User: The target is a bacterial polymerase beta nucleotidyltransferase domain-containing protein.

Target sequence: MIRFKKIPEDIHQKIDLLTDLFTEDFNIIFAYLFGGLVRDKRKPLSDVDLGIYVKNIKGLNYLSLFSKISQILCTDEIDLVVLNSAPISLAGRSLQKRKILIDKDPFLRHKYESRILREFFDFTIKEKEILHRRYGIG

Starting minibinder: MSLKERVKKAAEEGDMGEVLIILYSYALEKYGEEKADEKMEEGLEGILEALDKNPSENFDMTKESAAILYAVVMKQ

Predicted structure:
Amino acid sequence: MIRFKKIPEDIHQKIDLLTDLFTEDFNIIFAYLFGGLVRDKRKPLSDVDLGIYVKNIKGLNYLSLFSKISQILCTDEIDLVVLNSAPISLAGRSLQKRKILIDKDPFLRHKYESRILREFFDFTIKEKEILHRRYGIG
Amino acid sequence: MSLKERVKKAAEEGDMGEVLIILYSYALEKYGEEKADEKMEEGLEGILEALDKNPSENFDMTKESAAILYAVVMKQ
């Protein structure tokens, strides 16, 4: 199936408007833009990849937040990732090349980023290499 | 292709997993498991320190991490 919906040409200006939304939401501690739009700011057909780190996961109304973001960005082509509970492979990808949209607690963000990097190495890379060397699993 | 070029290519492609595999595999062969682990831990600690000192929104985690890890692994 071919998808014809493009993200708006002014998507980066609209992403800047998210700063106000995120600032006013006291549950959001920091947020990233990552993925294709960070690699190439030209007019891509890729999703808008957003990561958020929240104070209270149980209190997060994901669908309400998604809707507000979609209204500001004028698109539904959004992948909104809750960094607190993301799988380690996805969390690691969000760290590679990302743009910080809001950061209310730099110390907490650095602690999060260092934990994800260490966990990514310890559980996904180191374990894979040891298994390959010991059992020939490639 | 040299080790440095392989690491640079993986970093330019944004593939942190490949950077880690290349450098850890090299360290395992050169130093053995215990020393390779120590080298990688030193490198990860250096990445944390660099993050604390340079919390720029333009920080390229993959390229900066690759440079730090490469320097630590190649230090004899």
């Amino acid at each position: 199936m071919i998808r014809f919906k493009k993200i708006p040409e002014d998507i980066h200006q609209k992403i800047d408007l998210l700063t106000d939304l995120f600032t006013e939401d006291f549950n959001i501690i920091f947020a990233y833009l990552f993925g294709g739009l960070v690699r190439d700011k030209r007019k891509p057909l890729s999703d808008v990849d957003l990561g958020i780190y929240v104070k209270n996961i149980k209190g997060l109304n994901y669908l309400s937040l998604f809707s507000k973001i979609s209204q500001i960005l004028c698109t539904d082509e959004i992948d909104l990732v809750v960094l607190n509970s993301a799988p380690i492979s996805l969390a690691g990808r969000s760290l590679q090349k990302r743009k910080i949209l809001i950061d209310k607690d730099p110390f907490l963000r650095h602690k999060y980023e260092s934990r994800i990097l260490r966990e990514f190495f310890d559980f996904t890379i180191k374990e894979k290499e040891i298994l390959h060397r010991r059992y020939g699993i490639g | 292709m040299s080790l440095k070029e392989r690491v640079k290519k993986a970093a330019e492609e944004g593939d942190m997993g490949e950077v880690l595999i290349i450098l850890y595999s090299y360290a395992l062969e050169k130093y053995g498991e215990e020393k390779a682990d120590e080298k990688m831990e030193e490198g990860l600690e250096g990445i944390l320190e660099a993050l604390d000192k340079n919390p720029s929104e333009n920080f390229d985690m993959t390229k900066e991490s690759a440079a730090i890890l490469y320097a630590v692994v190649m230090k004899q």

Model: All structures and outcomes here are computed rather than measured, with each mutation judged by how its predicted interface scores against that of the running best.

User: What does M16V do to the binder?

Model: Predicted binding is about the same, so the starting design remains the running best. Met16, in binder helix 2, lies against the target's Gln96 and Leu117. The shorter valine reaches only Gln96, while binder Ser25 gains a hydrogen bond to target Arg133. The loss and the gain may offset each other.

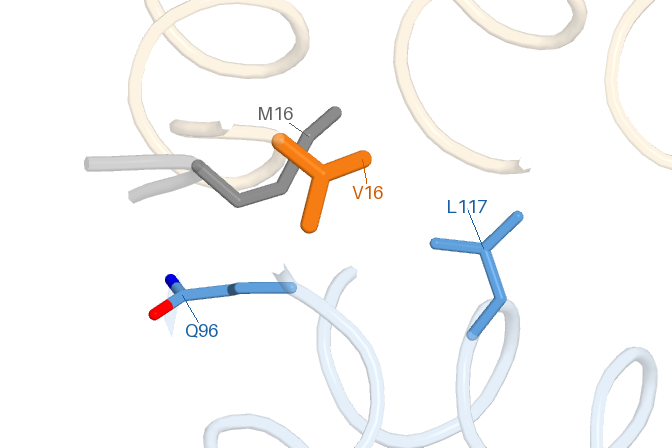
M16V beside target Gln96 and Leu117, with the old side chain gray, the new one orange and target residues blue. Here and below, any dashes link polar atoms that lie close in one sampled model; the description keeps to bonds found in a majority of the models.

User: And L48M?

Model: It ties by the score and is not kept. In binder helix 3, Leu48 rests on target Ser114, whereas methionine leans on Arg118 instead. One medium-sized hydrophobic side chain seems able to stand in for another here.

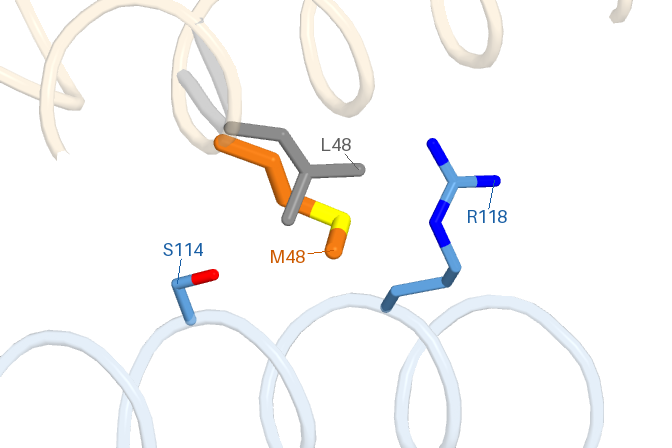
L48M near target Ser114 and Arg118, with the old binder laid onto the new pose.

User: How does E33K fare?

Model: Predicted binding is weaker. Glu33, in binder helix 3, forms a salt bridge with target Arg134. Lysine would turn that attraction into repulsion, a plausible cause, although the mutant cannot be placed reliably on the target.

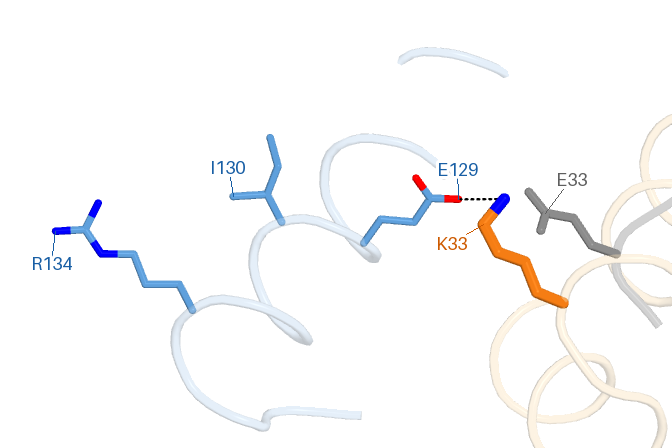
E33K with target Glu129, Ile130 and Arg134.

User: What about L48Y?

Model: This mutant is inferior by the score. Binder Leu48 touches target Ser114, but with tyrosine the model settles on no trustworthy arrangement. Since methionine is tolerated, the broad, rigid ring may be the difficulty.

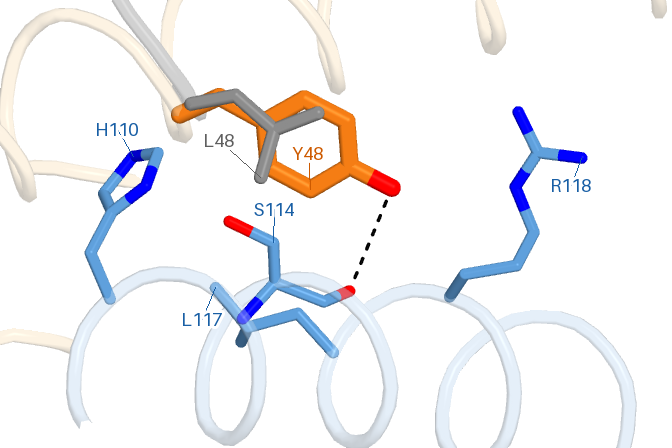
L48Y with target His110, Ser114, Leu117 and Arg118.

User: What happens with L51Y?

Model: Predicted binding is far stronger, and this becomes the running best. Leu51, in binder helix 3, only grazes target His110 and Glu113. Tyrosine packs against both and hydrogen-bonds to target Arg109 and Glu113, so its reach and hydroxyl appear to suit this polar patch. Elsewhere, the binder's Gly17 backbone bonds to target Gln96, and binder Ile21 and Glu57 meet target Thr124 and Ile100, respectively.

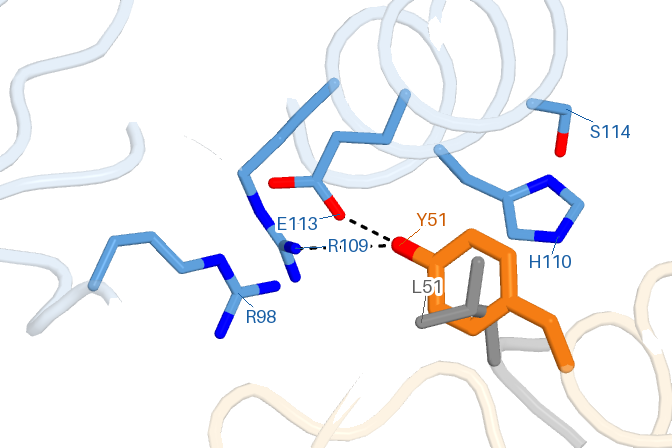
L51Y among target Arg98, Arg109, His110, Glu113 and Ser114.

User: With that tyrosine in place, what does D60H do?

Model: It makes predicted binding far weaker. Asp60, in a binder loop, lightly touches target Gln96 and Lys97, while histidine finds no consistent partner. The binder shifts, and its Gly14 and Gly17 lose their backbone hydrogen bonds to target Gln96. Aspartate's sparse contacts do not explain so large an effect; it may help shape the loop.

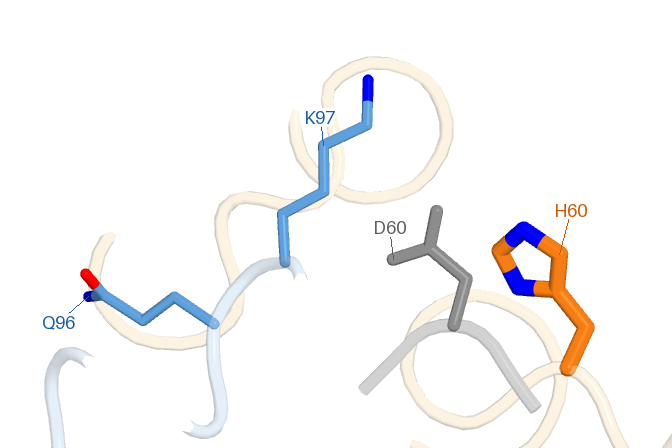
D60H beside target Gln96 and Lys97.

User: And S65W?

Model: By the score, it is far inferior. Ser65, in binder helix 4, just brushes target Leu117. Tryptophan packs against that leucine, but the binder moves, and its Gly14 and Met16 lose contacts with target Gln96. New contacts, including a salt bridge from binder Glu13 to target Lys97, do not compensate. There is probably too little room for the large ring.

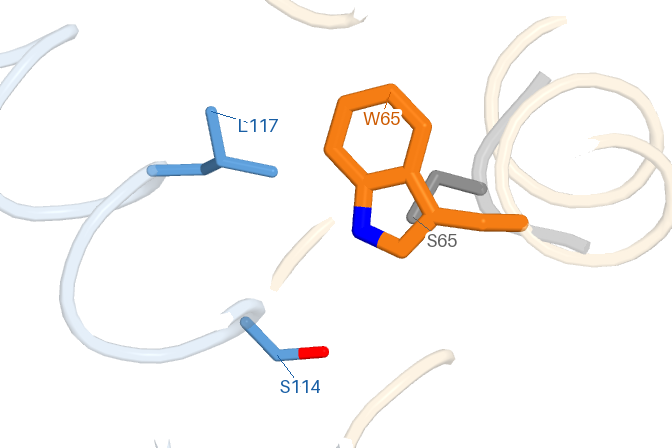
S65W near target Ser114 and Leu117, with the old binder laid onto the new pose.

User: How does T62M compare?

Model: Predicted binding weakens. Thr62, in binder helix 4, hydrogen-bonds to the backbone of target Gln96. Methionine has no hydroxyl for that bond and merely skims target Arg98. The binder shifts and loses other contacts with target Gln96, suggesting that the small polar side chain helps seat it.

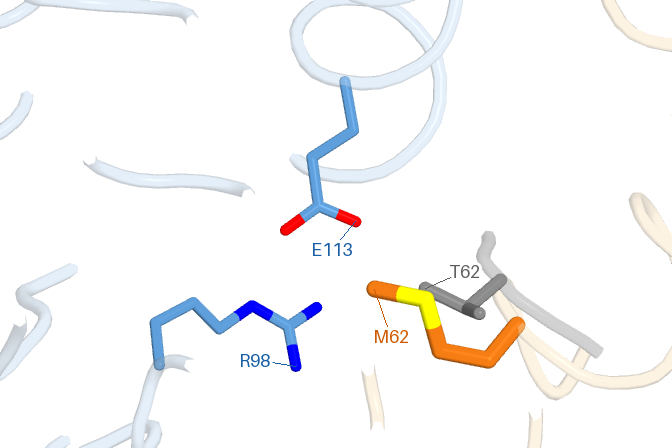
T62M near target Arg98 and Glu113, with the old binder laid onto the new pose.

User: What comes of L69D?

Model: The mutant is far inferior by the score. Leu69, in binder helix 4, makes only marginal contact with target Phe121, yet aspartate leaves no dependable model of the complex. A charge may be costly beside that aromatic ring, or it may disturb the binder's own packing.

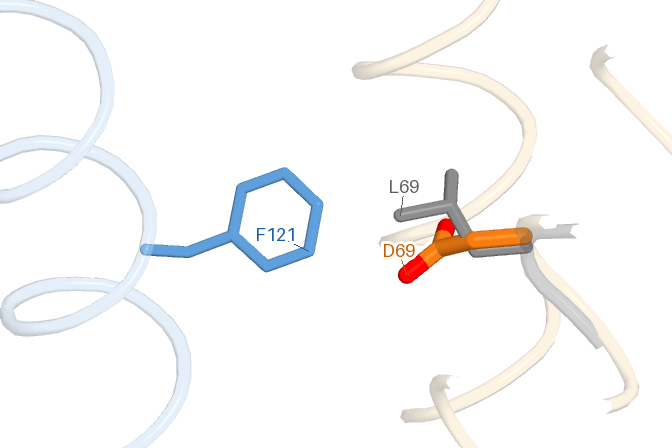
L69D near target Phe121, with the mutant laid onto the earlier design's pose.

User: What about L44V?

Model: Binding is predicted to be weaker. From binder helix 3, Leu44 reaches target Arg118 and Phe121, while valine keeps only Phe121. Neighbouring contacts rearrange, and binder Tyr51 loses its hydrogen bond to target Arg109. Valine's shorter reach, and perhaps its lower preference for helices, could account for this.

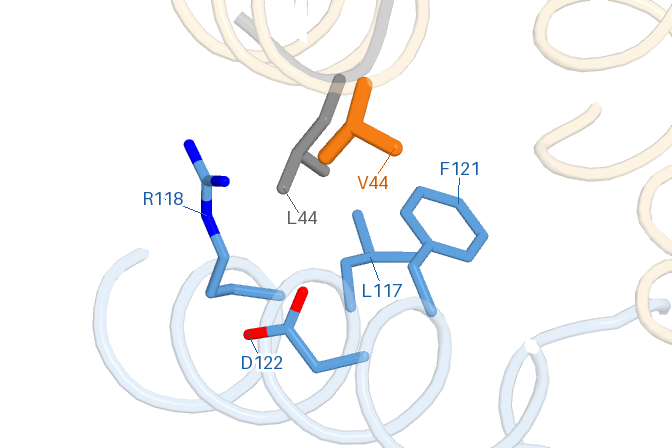
L44V with target Leu117, Arg118, Phe121 and Asp122.

User: And M16L?

Model: It is superior by the score and joins L51Y in the running best. Like methionine, binder Leu16 packs against target Gln96 and Phe120 and makes a backbone hydrogen bond to Gln96. It gives up target Leu117, which binder Leu44 and Ile47 now contact. The more compact side chain may let helix 3 settle against the target.

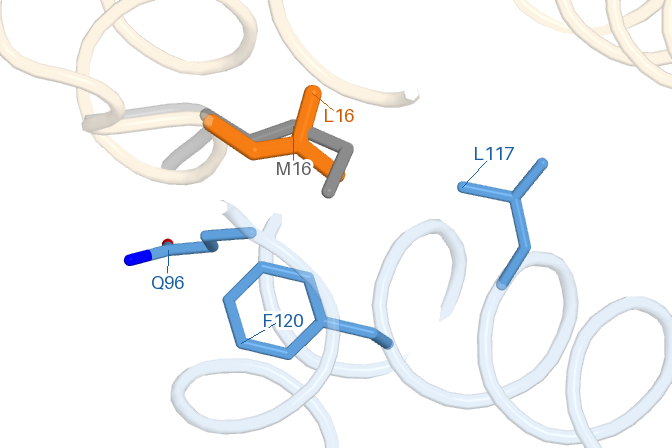
M16L with target Gln96, Leu117 and Phe120.

User: What does L20I do?

Model: Predicted binding is stronger, so this mutation is carried forward too. Leu20, in binder helix 2, sits against target Phe121 and Thr124. Isoleucine keeps both and adds Phe120. The two side chains are equal in size, so the different branching probably fits this aromatic surface more closely.

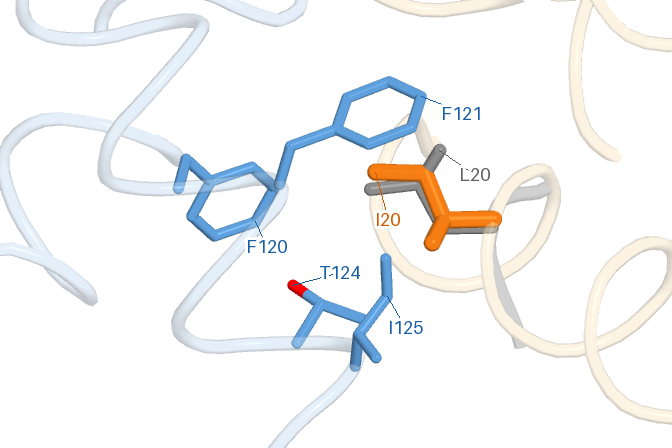
L20I with target Phe120, Phe121, Thr124 and Ile125.

User: How about E13Q?

Model: The score is essentially unchanged, and the running best keeps Glu13. This position in binder helix 1 has only glancing contact with target Arg39, whether it holds glutamate or glutamine, so its charge seems to contribute little.

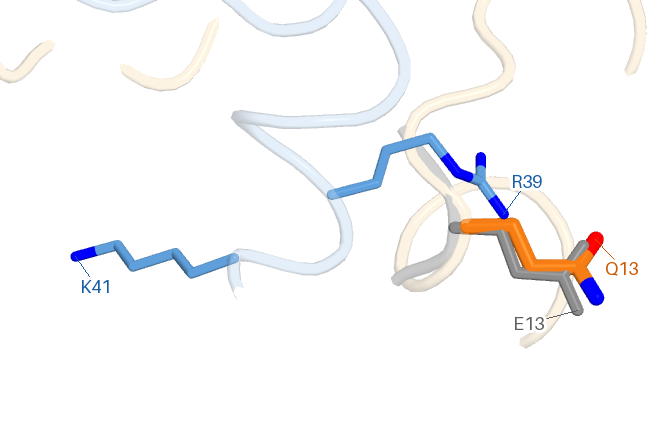
E13Q near target Arg39 and Lys41.

User: What happens with G14D?

Model: Predicted binding stays level, so glycine remains. Gly14, in a binder loop, hydrogen-bonds through its backbone to target Gln96. Aspartate preserves that bond and adds a salt bridge to target Arg39 and contact with Lys97. These bring no clear benefit, perhaps because water competes well for charged groups at an interface's edge.

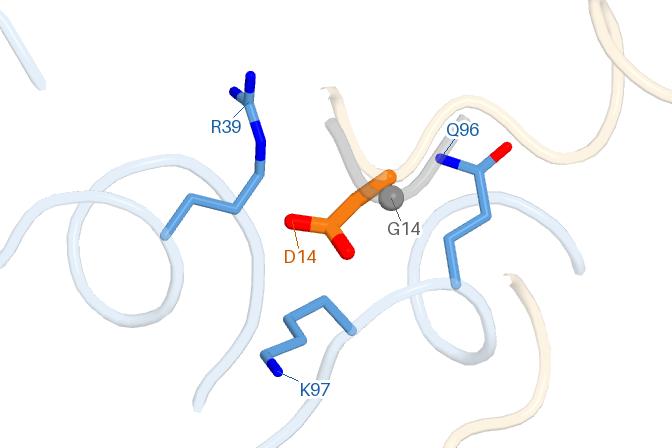
G14D with target Arg39, Gln96 and Lys97.

User: And P55T?

Model: It comes out inferior by the score. Pro55, in a binder loop, rests against target His110, whereas threonine holds no lasting contact. Hydrophobic contacts elsewhere also go, including binder Met61 with target Leu95. Proline's ring may both supply a packing surface and stiffen the loop.

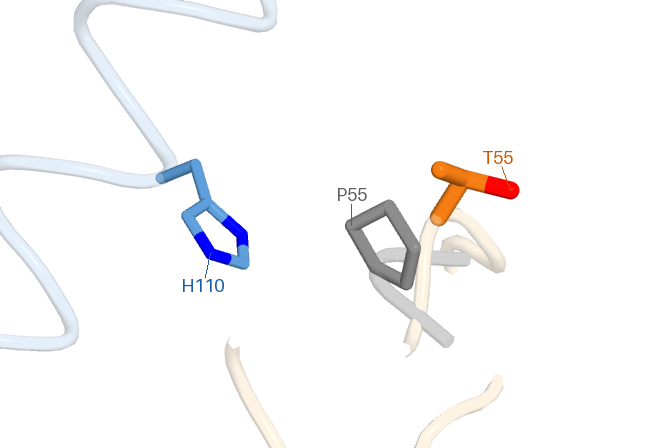
P55T beside target His110.

User: How does L16F fare?

Model: Predicted binding is weaker. Phenylalanine retains binder Leu16's contacts with target Gln96 and Phe120 and extends to Leu117 and Phe121. However, binder Ile20 loses target Phe120, and binder Leu44 loses target Leu117. The ring appears to gain its contacts at its neighbours' expense.

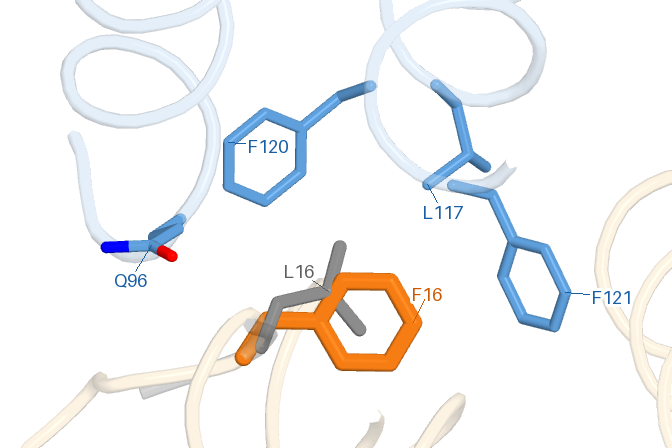
L16F with target Gln96, Leu117, Phe120 and Phe121.

User: What does Y51L do at this stage?

Model: The reversion is inferior by the score, so the binder keeps Tyr51. Leucine still lies against target His110 and Glu113 but cannot hydrogen-bond to the glutamate. The salt bridge from binder Glu45 to target Arg118 also disappears. This supports the idea that tyrosine offers more than packing alone.

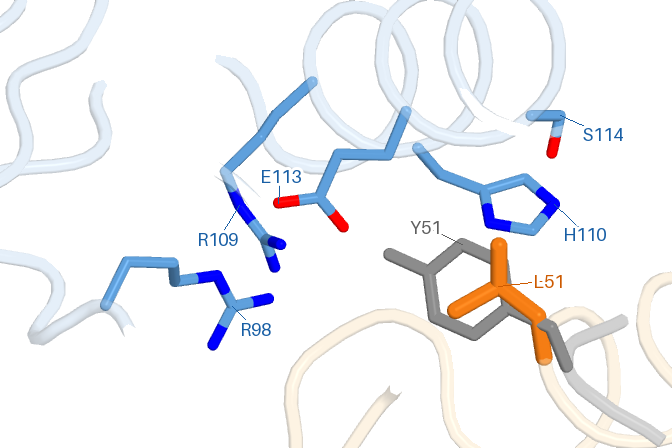
Y51L among target Arg98, Arg109, His110, Glu113 and Ser114.

User: What about E57R?

Model: The two designs are comparable by the score, and glutamate stays. Glu57, in a binder loop, makes a backbone hydrogen bond to target Arg98, touches Ile100 and lies near the similarly charged Asp103. Arginine keeps the first two contacts, removes the like-charge pairing and bonds to the backbone of target Ile100. That may be offset as binder Gly17 loses its bond to target Gln96 and binder Ile20 leaves target Phe120.

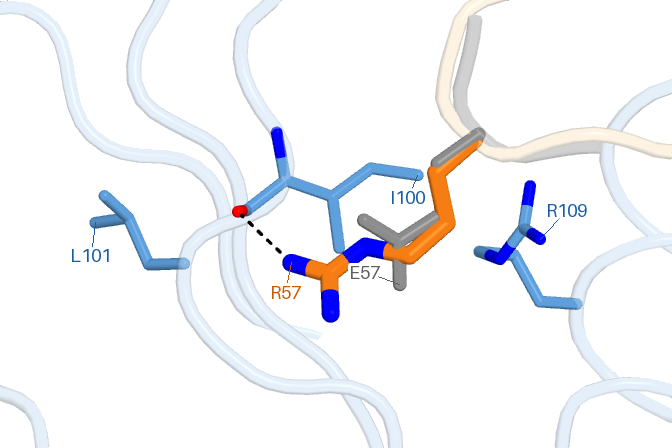
E57R with target Ile100, Leu101 and Arg109.

User: And L48E?

Model: Predicted binding is far weaker. In the running best, Leu48 covers target Ser114 and Leu117, while glutamate scarcely reaches Leu117 and Arg118. Other contacts are lost too, including binder Glu45's salt bridge to target Arg118. A carboxylate is probably a poor partner for the target's leucine, even with an arginine nearby.

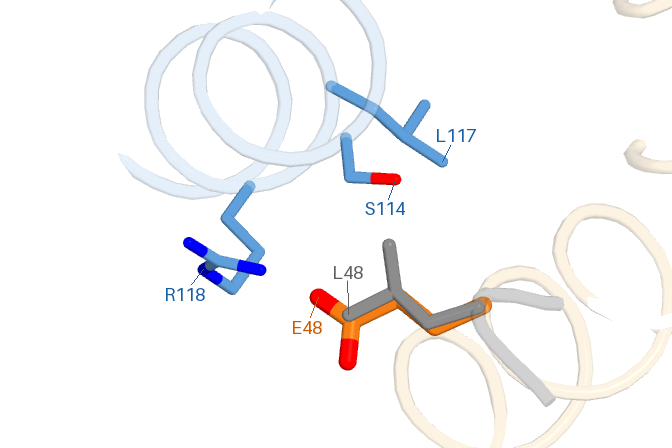
L48E with target Ser114, Leu117 and Arg118.

User: Which design is best overall?

Model: The mutant M16L+L20I+L51Y, which has a confidently modelled interface and far stronger predicted binding than the starting design.

Its sequence: MSLKERVKKAAEEGDLGEVIIILYSYALEKYGEEKADEKMEEGLEGILEAYDKNPSENFDMTKESAAILYAVVMKQ

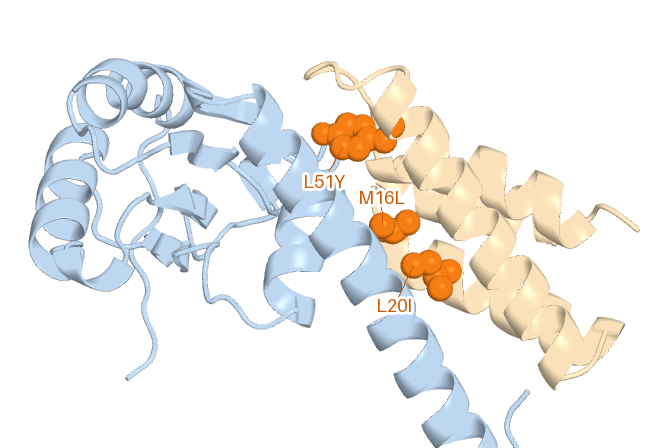
The whole final complex, with the target pale blue, the binder pale orange and side chains that differ from the start as orange spheres.

User: What does this target want from a binder?

Model: The predictions favor medium-sized hydrophobic side chains over the target's Leu117, Phe120 and Phe121. The binder supplies these through Leu16, Ile20, Leu44, Ile47, Leu48, Met61 and Leu69. Shape seems to matter more than bulk: leucine is preferred to methionine or phenylalanine at binder position 16, isoleucine to leucine at 20, and leucine to valine at 44.

Around that patch, they favor well-placed hydrogen bonds. Binder Tyr51 offers a ring and a hydroxyl to target His110 and Glu113, with binder Pro55 alongside. Target Gln96 is held by the backbones of binder Gly14, Leu16 and Gly17 and by the small polar side chain of binder Thr62. Binder Glu41 and Glu45 pair with target Arg118, though no mutant tests them directly.

The predictions argue against negative charge at binder positions 48 and 69, large rings at 16, 48 and 65, histidine at 60, methionine at 62 and threonine at 55. Lysine at 33 is disfavored in the starting design, although the salt bridge it would break is absent from the final complex. The charge changes at binder positions 13, 14 and 57 make little difference, so the predicted priority is a close hydrophobic fit that preserves the hydrogen bonds to target Gln96 and Glu113.